# Substitutions in a nanobody directed at a GNAT acetyltransferase

The target was a GNAT family acetyltransferase from Lactobacillales.

Target sequence: MEIMNLAVAKKFRGQKLAQKMIAEALNWSKQVGFRRVEIGTGSTGVAQLYLYQKCGFRMTHIEQDFFVRHYEEAIIENGLVLKDMVRLAQDLV

Starting nanobody, numbered sequentially along the chain: QVQLQESGGGSVQAGGSLRLSCVASGSISNLYSMDWYRQAPGKQRELVAGIFGNILRGYGDFVKGRFTISRDNAKNTVYLQMDSLKPEDTAVYYCAAEERLSPSRTVTYWGHGTQVTVSS

Predicted complex (target, then binder):
Amino acid sequence: MEIMNLAVAKKFRGQKLAQKMIAEALNWSKQVGFRRVEIGTGSTGVAQLYLYQKCGFRMTHIEQDFFVRHYEEAIIENGLVLKDMVRLAQDLV
Amino acid sequence: QVQLQESGGGSVQAGGSLRLSCVASGSISNLYSMDWYRQAPGKQRELVAGIFGNILRGYGDFVKGRFTISRDNAKNTVYLQMDSLKPEDTAVYYCAAEERLSPSRTVTYWGHGTQVTVSS
């Protein structure tokens, strides 16, 4: 992959929630009264997939080619071309 | 200071669709979330949908998959796609945004609202 793809990958990574921010977001969601929350991450984002499931999210569906449609340049994550968005969700009590 | 401007409201028959927009301007770099609320005459304002950190999306109980929130950070705009509209969805829809000033202090900004009317 060319060096220009690194800049696109950094932009994408800037959109991920850190572990501390996930807890804050869930607390916010409960405070304002949401009953269901959804989150997404790239299919090649193994750490994010694990983290979101550890925080109570379950995978619901795949948006195929999400990154192909929304980014003009290929994104390389964990040595793979990132194409698909994995959507996860949970119900809040 | 943050200013929020809603648009996209209007009249539609039941089963129809509308797309609301909310444009944020001003000192927007510290906003954590943007939300949609609605208020029908004689009723309390209720949460419709919200987006935190540009990727976590929340929905109110009555939405039941009919509405979808999304955000375009390049335009500082949040959208509410409303499908399968019902007469009970008739309300003024308000955009709101939250700014975290400190770990314990949050400020909420409100738009002026946009009317949505769903006729049977």

All structures and binding effects described here were computed rather than measured.

## Step 1: Y32R/S33Y/G58A

In this binder, Y32R/S33Y/G58A boosted predicted binding and became the reference. In CDR1, R32 gained a salt bridge to target E24, while Y33 kept the serine's contact with target W28. In CDR2, A58 set a methyl group against target F34, which glycine had only grazed. Any of these could have contributed.

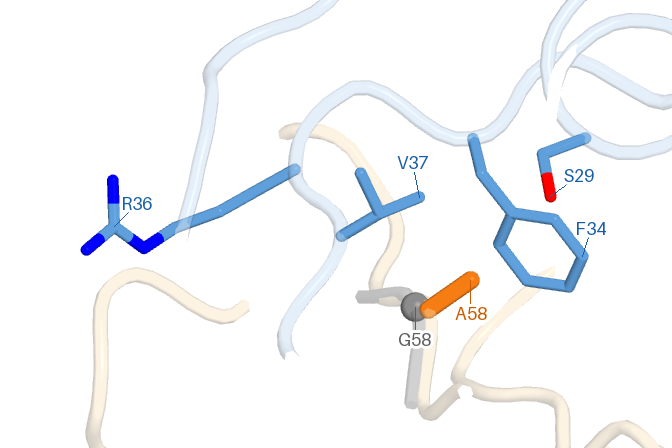
G58A beside target F34, R36 and V37, with the old side chain gray, the new one orange and target residues blue. The close-ups each come from a single predicted structure, whose polar contacts are dashed; the text goes by what most predictions agree on, which may be fewer bonds.

## Step 2: I55T/Y59H/E98G

In terms of predicted binding, I55T/Y59H/E98G was a long step backward, leaving no reliable pose. In the reference, I55 touched target I39, Y59 paired its backbone with target R35 and R36, and CDR3 residue E98 hydrogen-bonded to target W28. All were altered together, so none could be singled out.

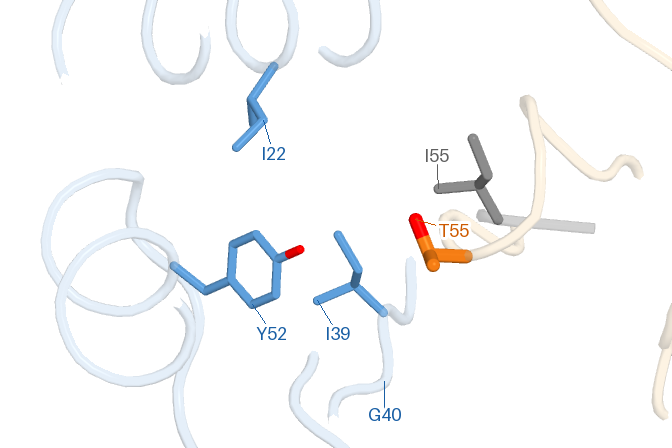
I55T with target I22, I39 and Y52.

## Step 3: F52V/G53L

For F52V/G53L, predicted binding was up, and the pair was carried forward. In CDR2, F52 had rested on A25 of the target helix. V52 reached both A25 and W28, while L53 added a contact with A25 where glycine had none. Two aliphatic side chains may have fitted this nonpolar surface better than one ring.

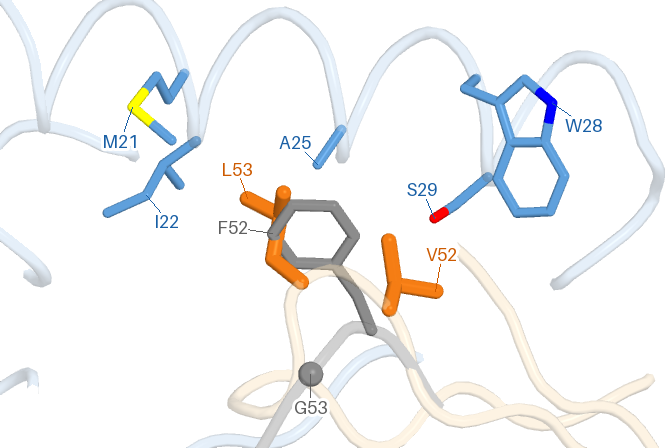
F52V/G53L with target M21, A25 and W28.

## Step 4: Y59T

Calculations indicated that Y59T strongly disfavored complex formation, and no trustworthy pose emerged. Y59 had formed backbone hydrogen bonds with target R35 and R36 while lying against E38. Threonine has the same backbone groups, so the tyrosine side chain probably helped hold CDR2 against the target strand.

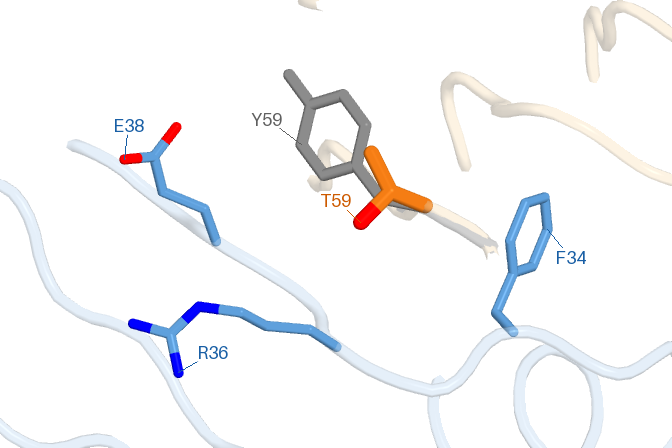
Y59T with target F34, R36 and E38.

## Step 5: R32Y/N54G

R32Y/N54G strengthened predicted binding and became the reference. R32 no longer had a steady partner, whereas the restored tyrosine leaned on target M4 and N5 and hydrogen-bonded to the M4 backbone. G54 gave up only a marginal contact with M4. The pose also shifted, bringing binder R105 against target V32, so the gain could not be assigned to one substitution.

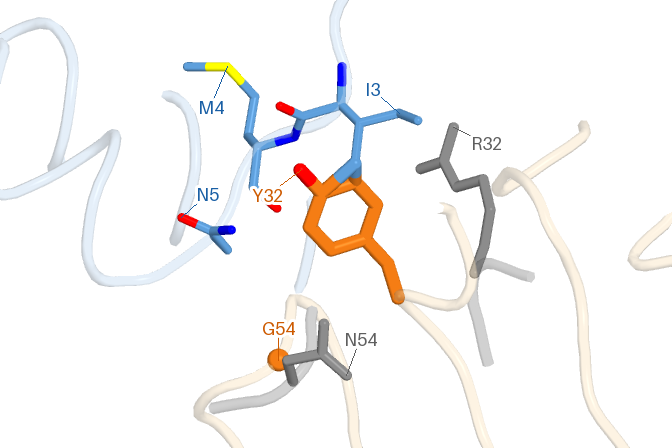
R32Y/N54G with target I3, M4 and N5.

## Step 6: Y59R/L101T

In modelled binding, Y59R/L101T fell far behind the reference, and the binder could not be placed with confidence. The substitutions removed the ring beside target E38 and the CDR3 leucine touching target W28. Arginine might have complemented E38 in charge, but that did not sustain this variant.

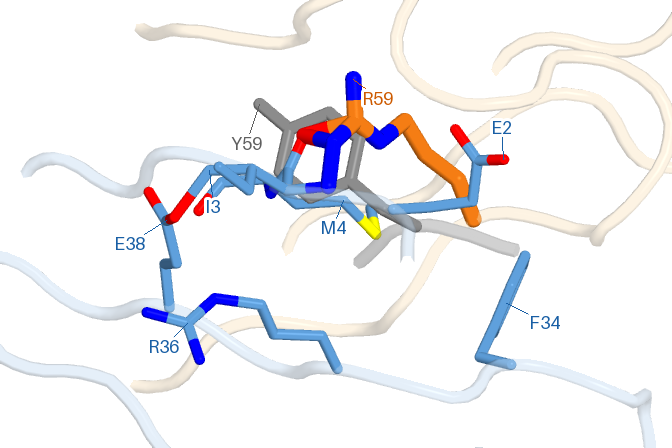
Y59R with target F34, R36 and E38.

## Step 7: L53V/S102R

With L53V/S102R, predicted binding was down. The shorter V53 kept target A25 but exchanged I22 for M21. In CDR3, R102 made a backbone hydrogen bond to target W28, which serine had only brushed. Leucine's longer reach may have mattered, although the contacts did not clearly explain the loss.

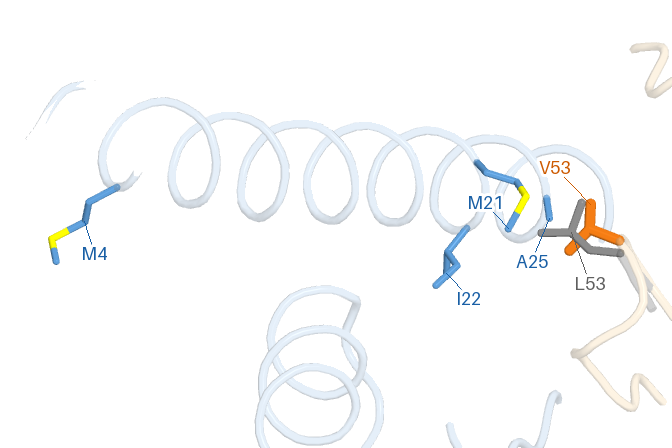
L53V with target M21, I22 and A25.

## Step 8: V52T/R57S

Modelling indicated that V52T/R57S strongly disfavored association. The pose shifted, and T52 met target A25 and W28, whereas valine had by then sat only loosely against the helix. S57 kept the backbone bond to target E38 and removed a positive charge near target R87. These seemingly helpful changes did not explain the result, though placing a hydroxyl on a nonpolar surface may have been costly.

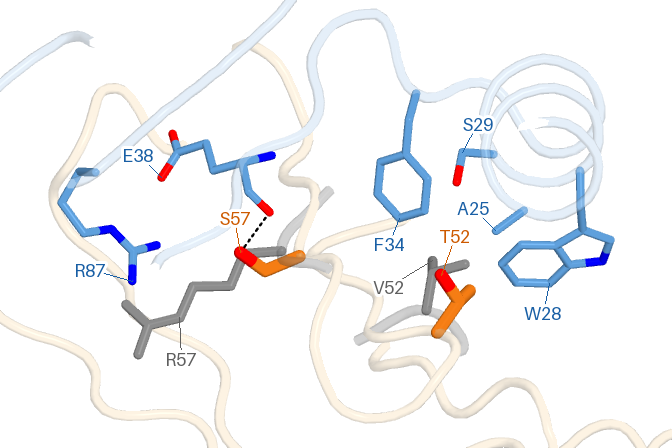
V52T/R57S with target A25, W28, E38 and R87.

## Step 9: I55V

In this binder, I55V left predicted binding essentially unchanged and was not adopted. Valine kept the contact with target I39 but lost that with L6, suggesting that isoleucine's extra carbon contributed little.

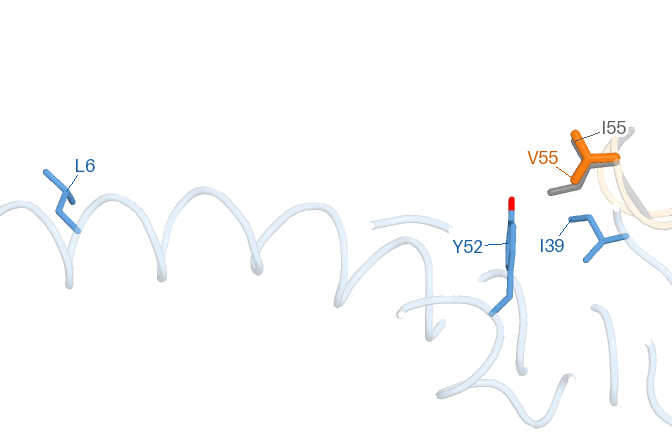
I55V with target L6, I39 and Y52.

## Step 10: A58Y/Y59A/R105F

For predicted binding, A58Y/Y59A/R105F was a major setback. The binder took a different pose in which none of the new residues had a steady partner. A58 had touched target F34, Y59 had paired with the target strand, and R105 had met target V32. Crowding at position 58 and loss of the ring at 59 were both plausible causes.

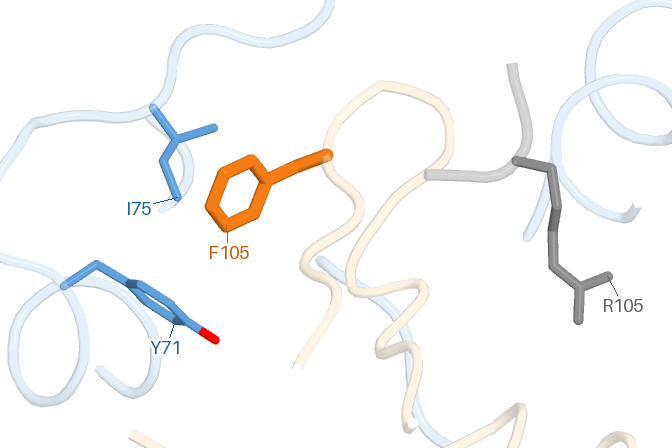
R105F with target Y71 and I75, the old binder laid onto the new pose.

## Step 11: Y32L/A58V/R105S

For Y32L/A58V/R105S, computed binding was sharply down. L32 lost the tyrosine's contacts with target M4 and N5, and S105 lost target V32. V58 touched target V37 as well as F34, but the pose shifted. The added contact apparently did not offset the losses, or the extra bulk was itself unwelcome.

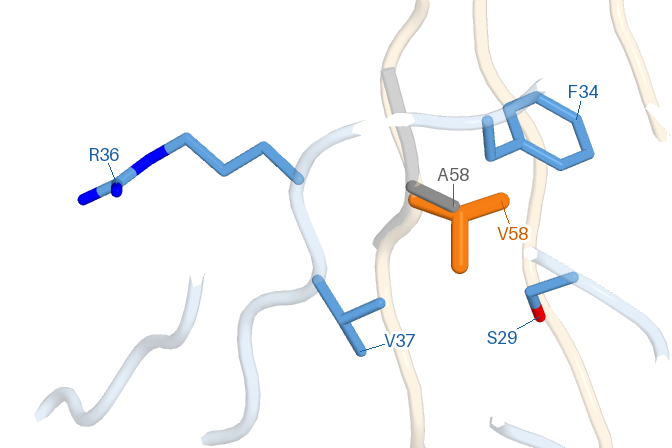
A58V with target S29, F34, R36 and V37.

## Step 12: Y33A

Calculations indicated that Y33A favored complex formation, and it became the reference. Y33 had ceased to make steady contact, whereas alanine nestled against target W28. Binder Y32 gained contacts with target A25 and W28, while R105 left target V32. Removing the bulky ring probably let CDR1 settle onto the helix.

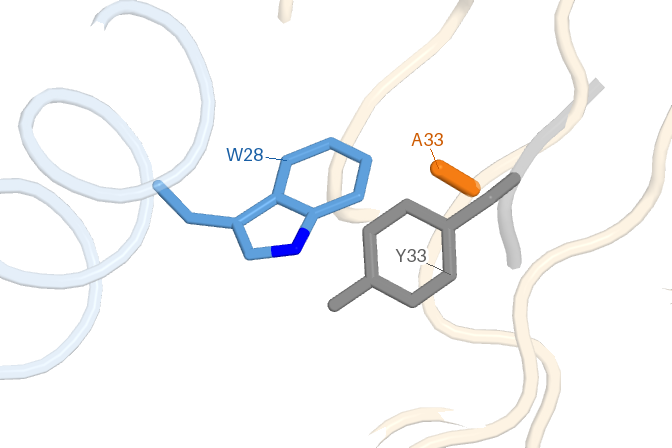
Y33A with target W28.

## Step 13: R57G/A58G/V107Y

R57G/A58G/V107Y reduced predicted binding. G57 kept the backbone bond to target E38 but lost arginine's packing against it, and G58 only skimmed target F34. Binder L56 also lost target V37, while CDR3 position 107 had no steady partner before or after. Adjacent glycines may have made the pairing segment too flexible.

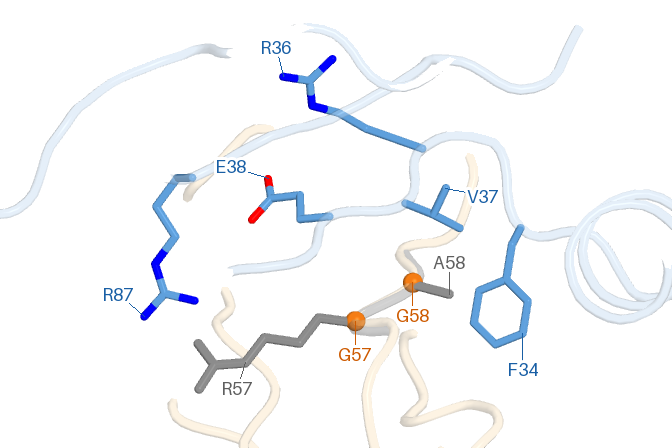
R57G/A58G with target F34, V37, E38 and R87.

## Step 14: L56V/Y59K

In terms of expected binding, L56V/Y59K was far inferior to the reference and gave no dependable pose. L56 had lain against target V37 and I39, which valine might struggle to reach. Loss of the Y59 ring from beside target E38 could also have sufficed, as step 4 suggested.

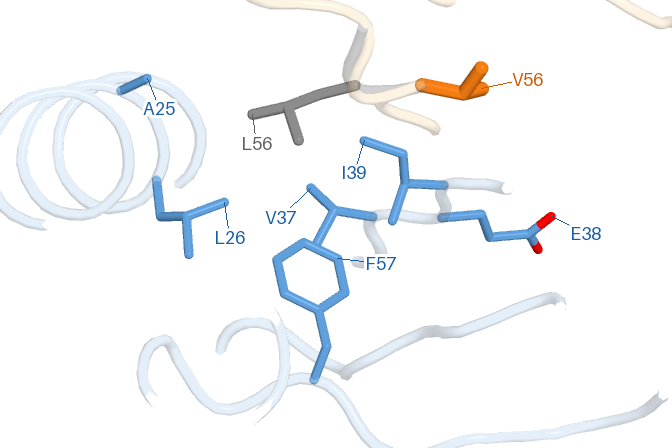
L56V with target V37, I39 and F57.

## Step 15: D35A/L53T/Y59T

With D35A/L53T/Y59T, predicted binding was steeply down. CDR1 position 35 remained marginal to the interface. The polar T53 lost target M21 and scarcely reached A25. T59 kept the backbone bond to target R36 but lost both the bond to R35 and the packing against E38. A new salt bridge from binder R57 to E38 evidently did not compensate.

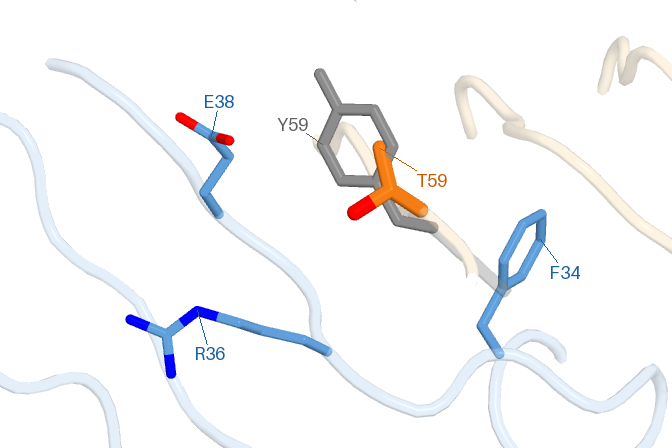
Y59T with target F34, R36 and E38.

## Step 16: V52P/L53F/Y59D

Modelling indicated that V52P/L53F/Y59D heavily disfavored the complex, with no credible pose. V52 had touched target W28, and L53 target M21 and A25. Proline could have distorted CDR2, phenylalanine could have crowded the helix, and aspartate replaced the Y59 ring with a charge liable to repel target E38.

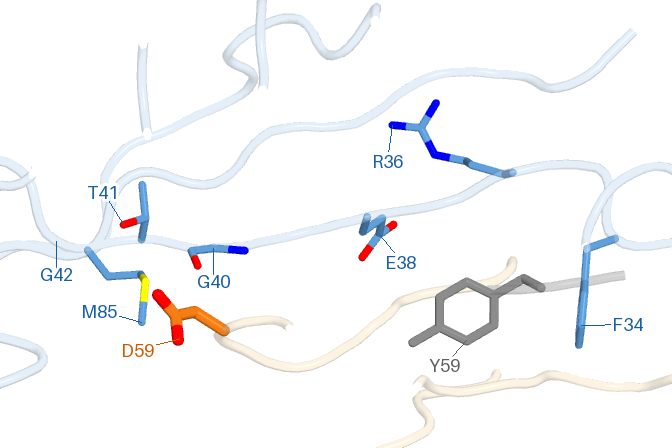
Y59D with target F34, R36 and E38, the variant laid onto the earlier design's pose.

## Step 17: I55Y/L56W

In this binder, I55Y/L56W greatly weakened predicted binding. Y55 left target I39 to touch target N5 and hydrogen-bond to target Y52. W56 kept the leucine's partners, target V37 and I39, and added I22, A25, L26 and F57. The richer contacts did not explain the loss, although the large rings may have overfilled the space between helix and strand.

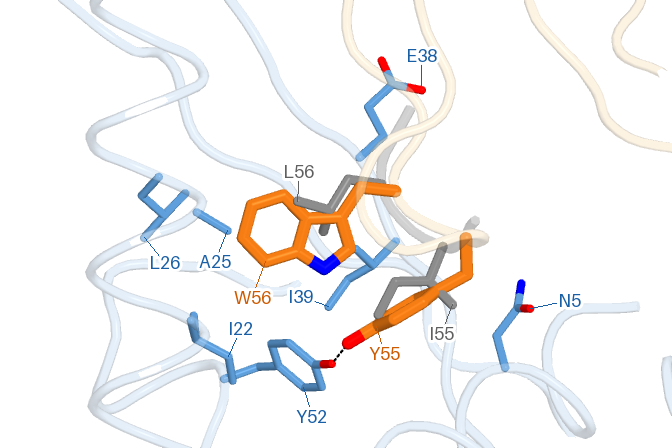
I55Y/L56W with target N5, I22, L26, I39 and Y52.

## The final design

The best design came from step 12 and carried S33A/F52V/G53L/N54G/G58A relative to the start. Its predicted binding was far better, and its interface was confidently modelled.

Final sequence: QVQLQESGGGSVQAGGSLRLSCVASGSISNLYAMDWYRQAPGKQRELVAGIVLGILRAYGDFVKGRFTISRDNAKNTVYLQMDSLKPEDTAVYYCAAEERLSPSRTVTYWGHGTQVTVSS

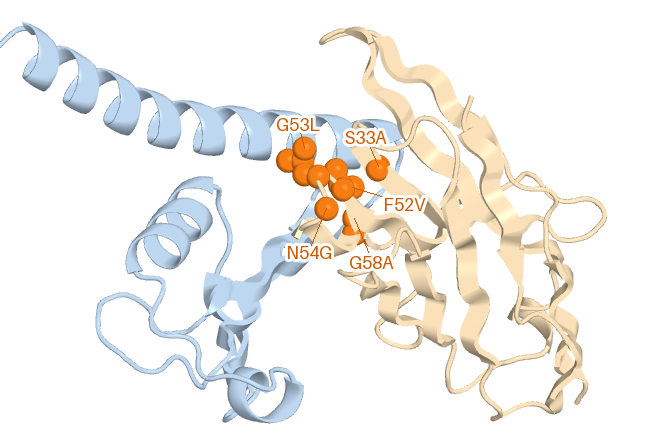
The whole final complex, with the target pale blue, the binder pale orange and side chains that differ from the start as orange spheres.

## What the target wanted from a binder

The predictions favored a CDR2 paired with the target strand through the backbones of binder R57 and Y59. Tyrosine at 59, lying against target E38, had the clearest support: every variant replacing it fared far worse, though only Y59T was tested alone.

Around this pairing, the models favored modestly sized nonpolar side chains on the binder. These were isoleucine or valine at 55 against target I39, leucine at 56 against V37 and I39, and alanine at 58 against F34. Framework L47 covered target V32, G33 and F34 in both the starting and final designs.

On the helix, target M21, A25 and W28 were met by binder Y32, V52, L53, E98 and a small A33, which outperformed tyrosine when tested alone.

The predictions argued against losing Y59 and, less firmly because the substitutions came in groups, against threonine at 52 or 53, paired glycines at 57 and 58, and large aromatics at 55, 56 or 58. Additional contacts alone did not ensure better predicted binding.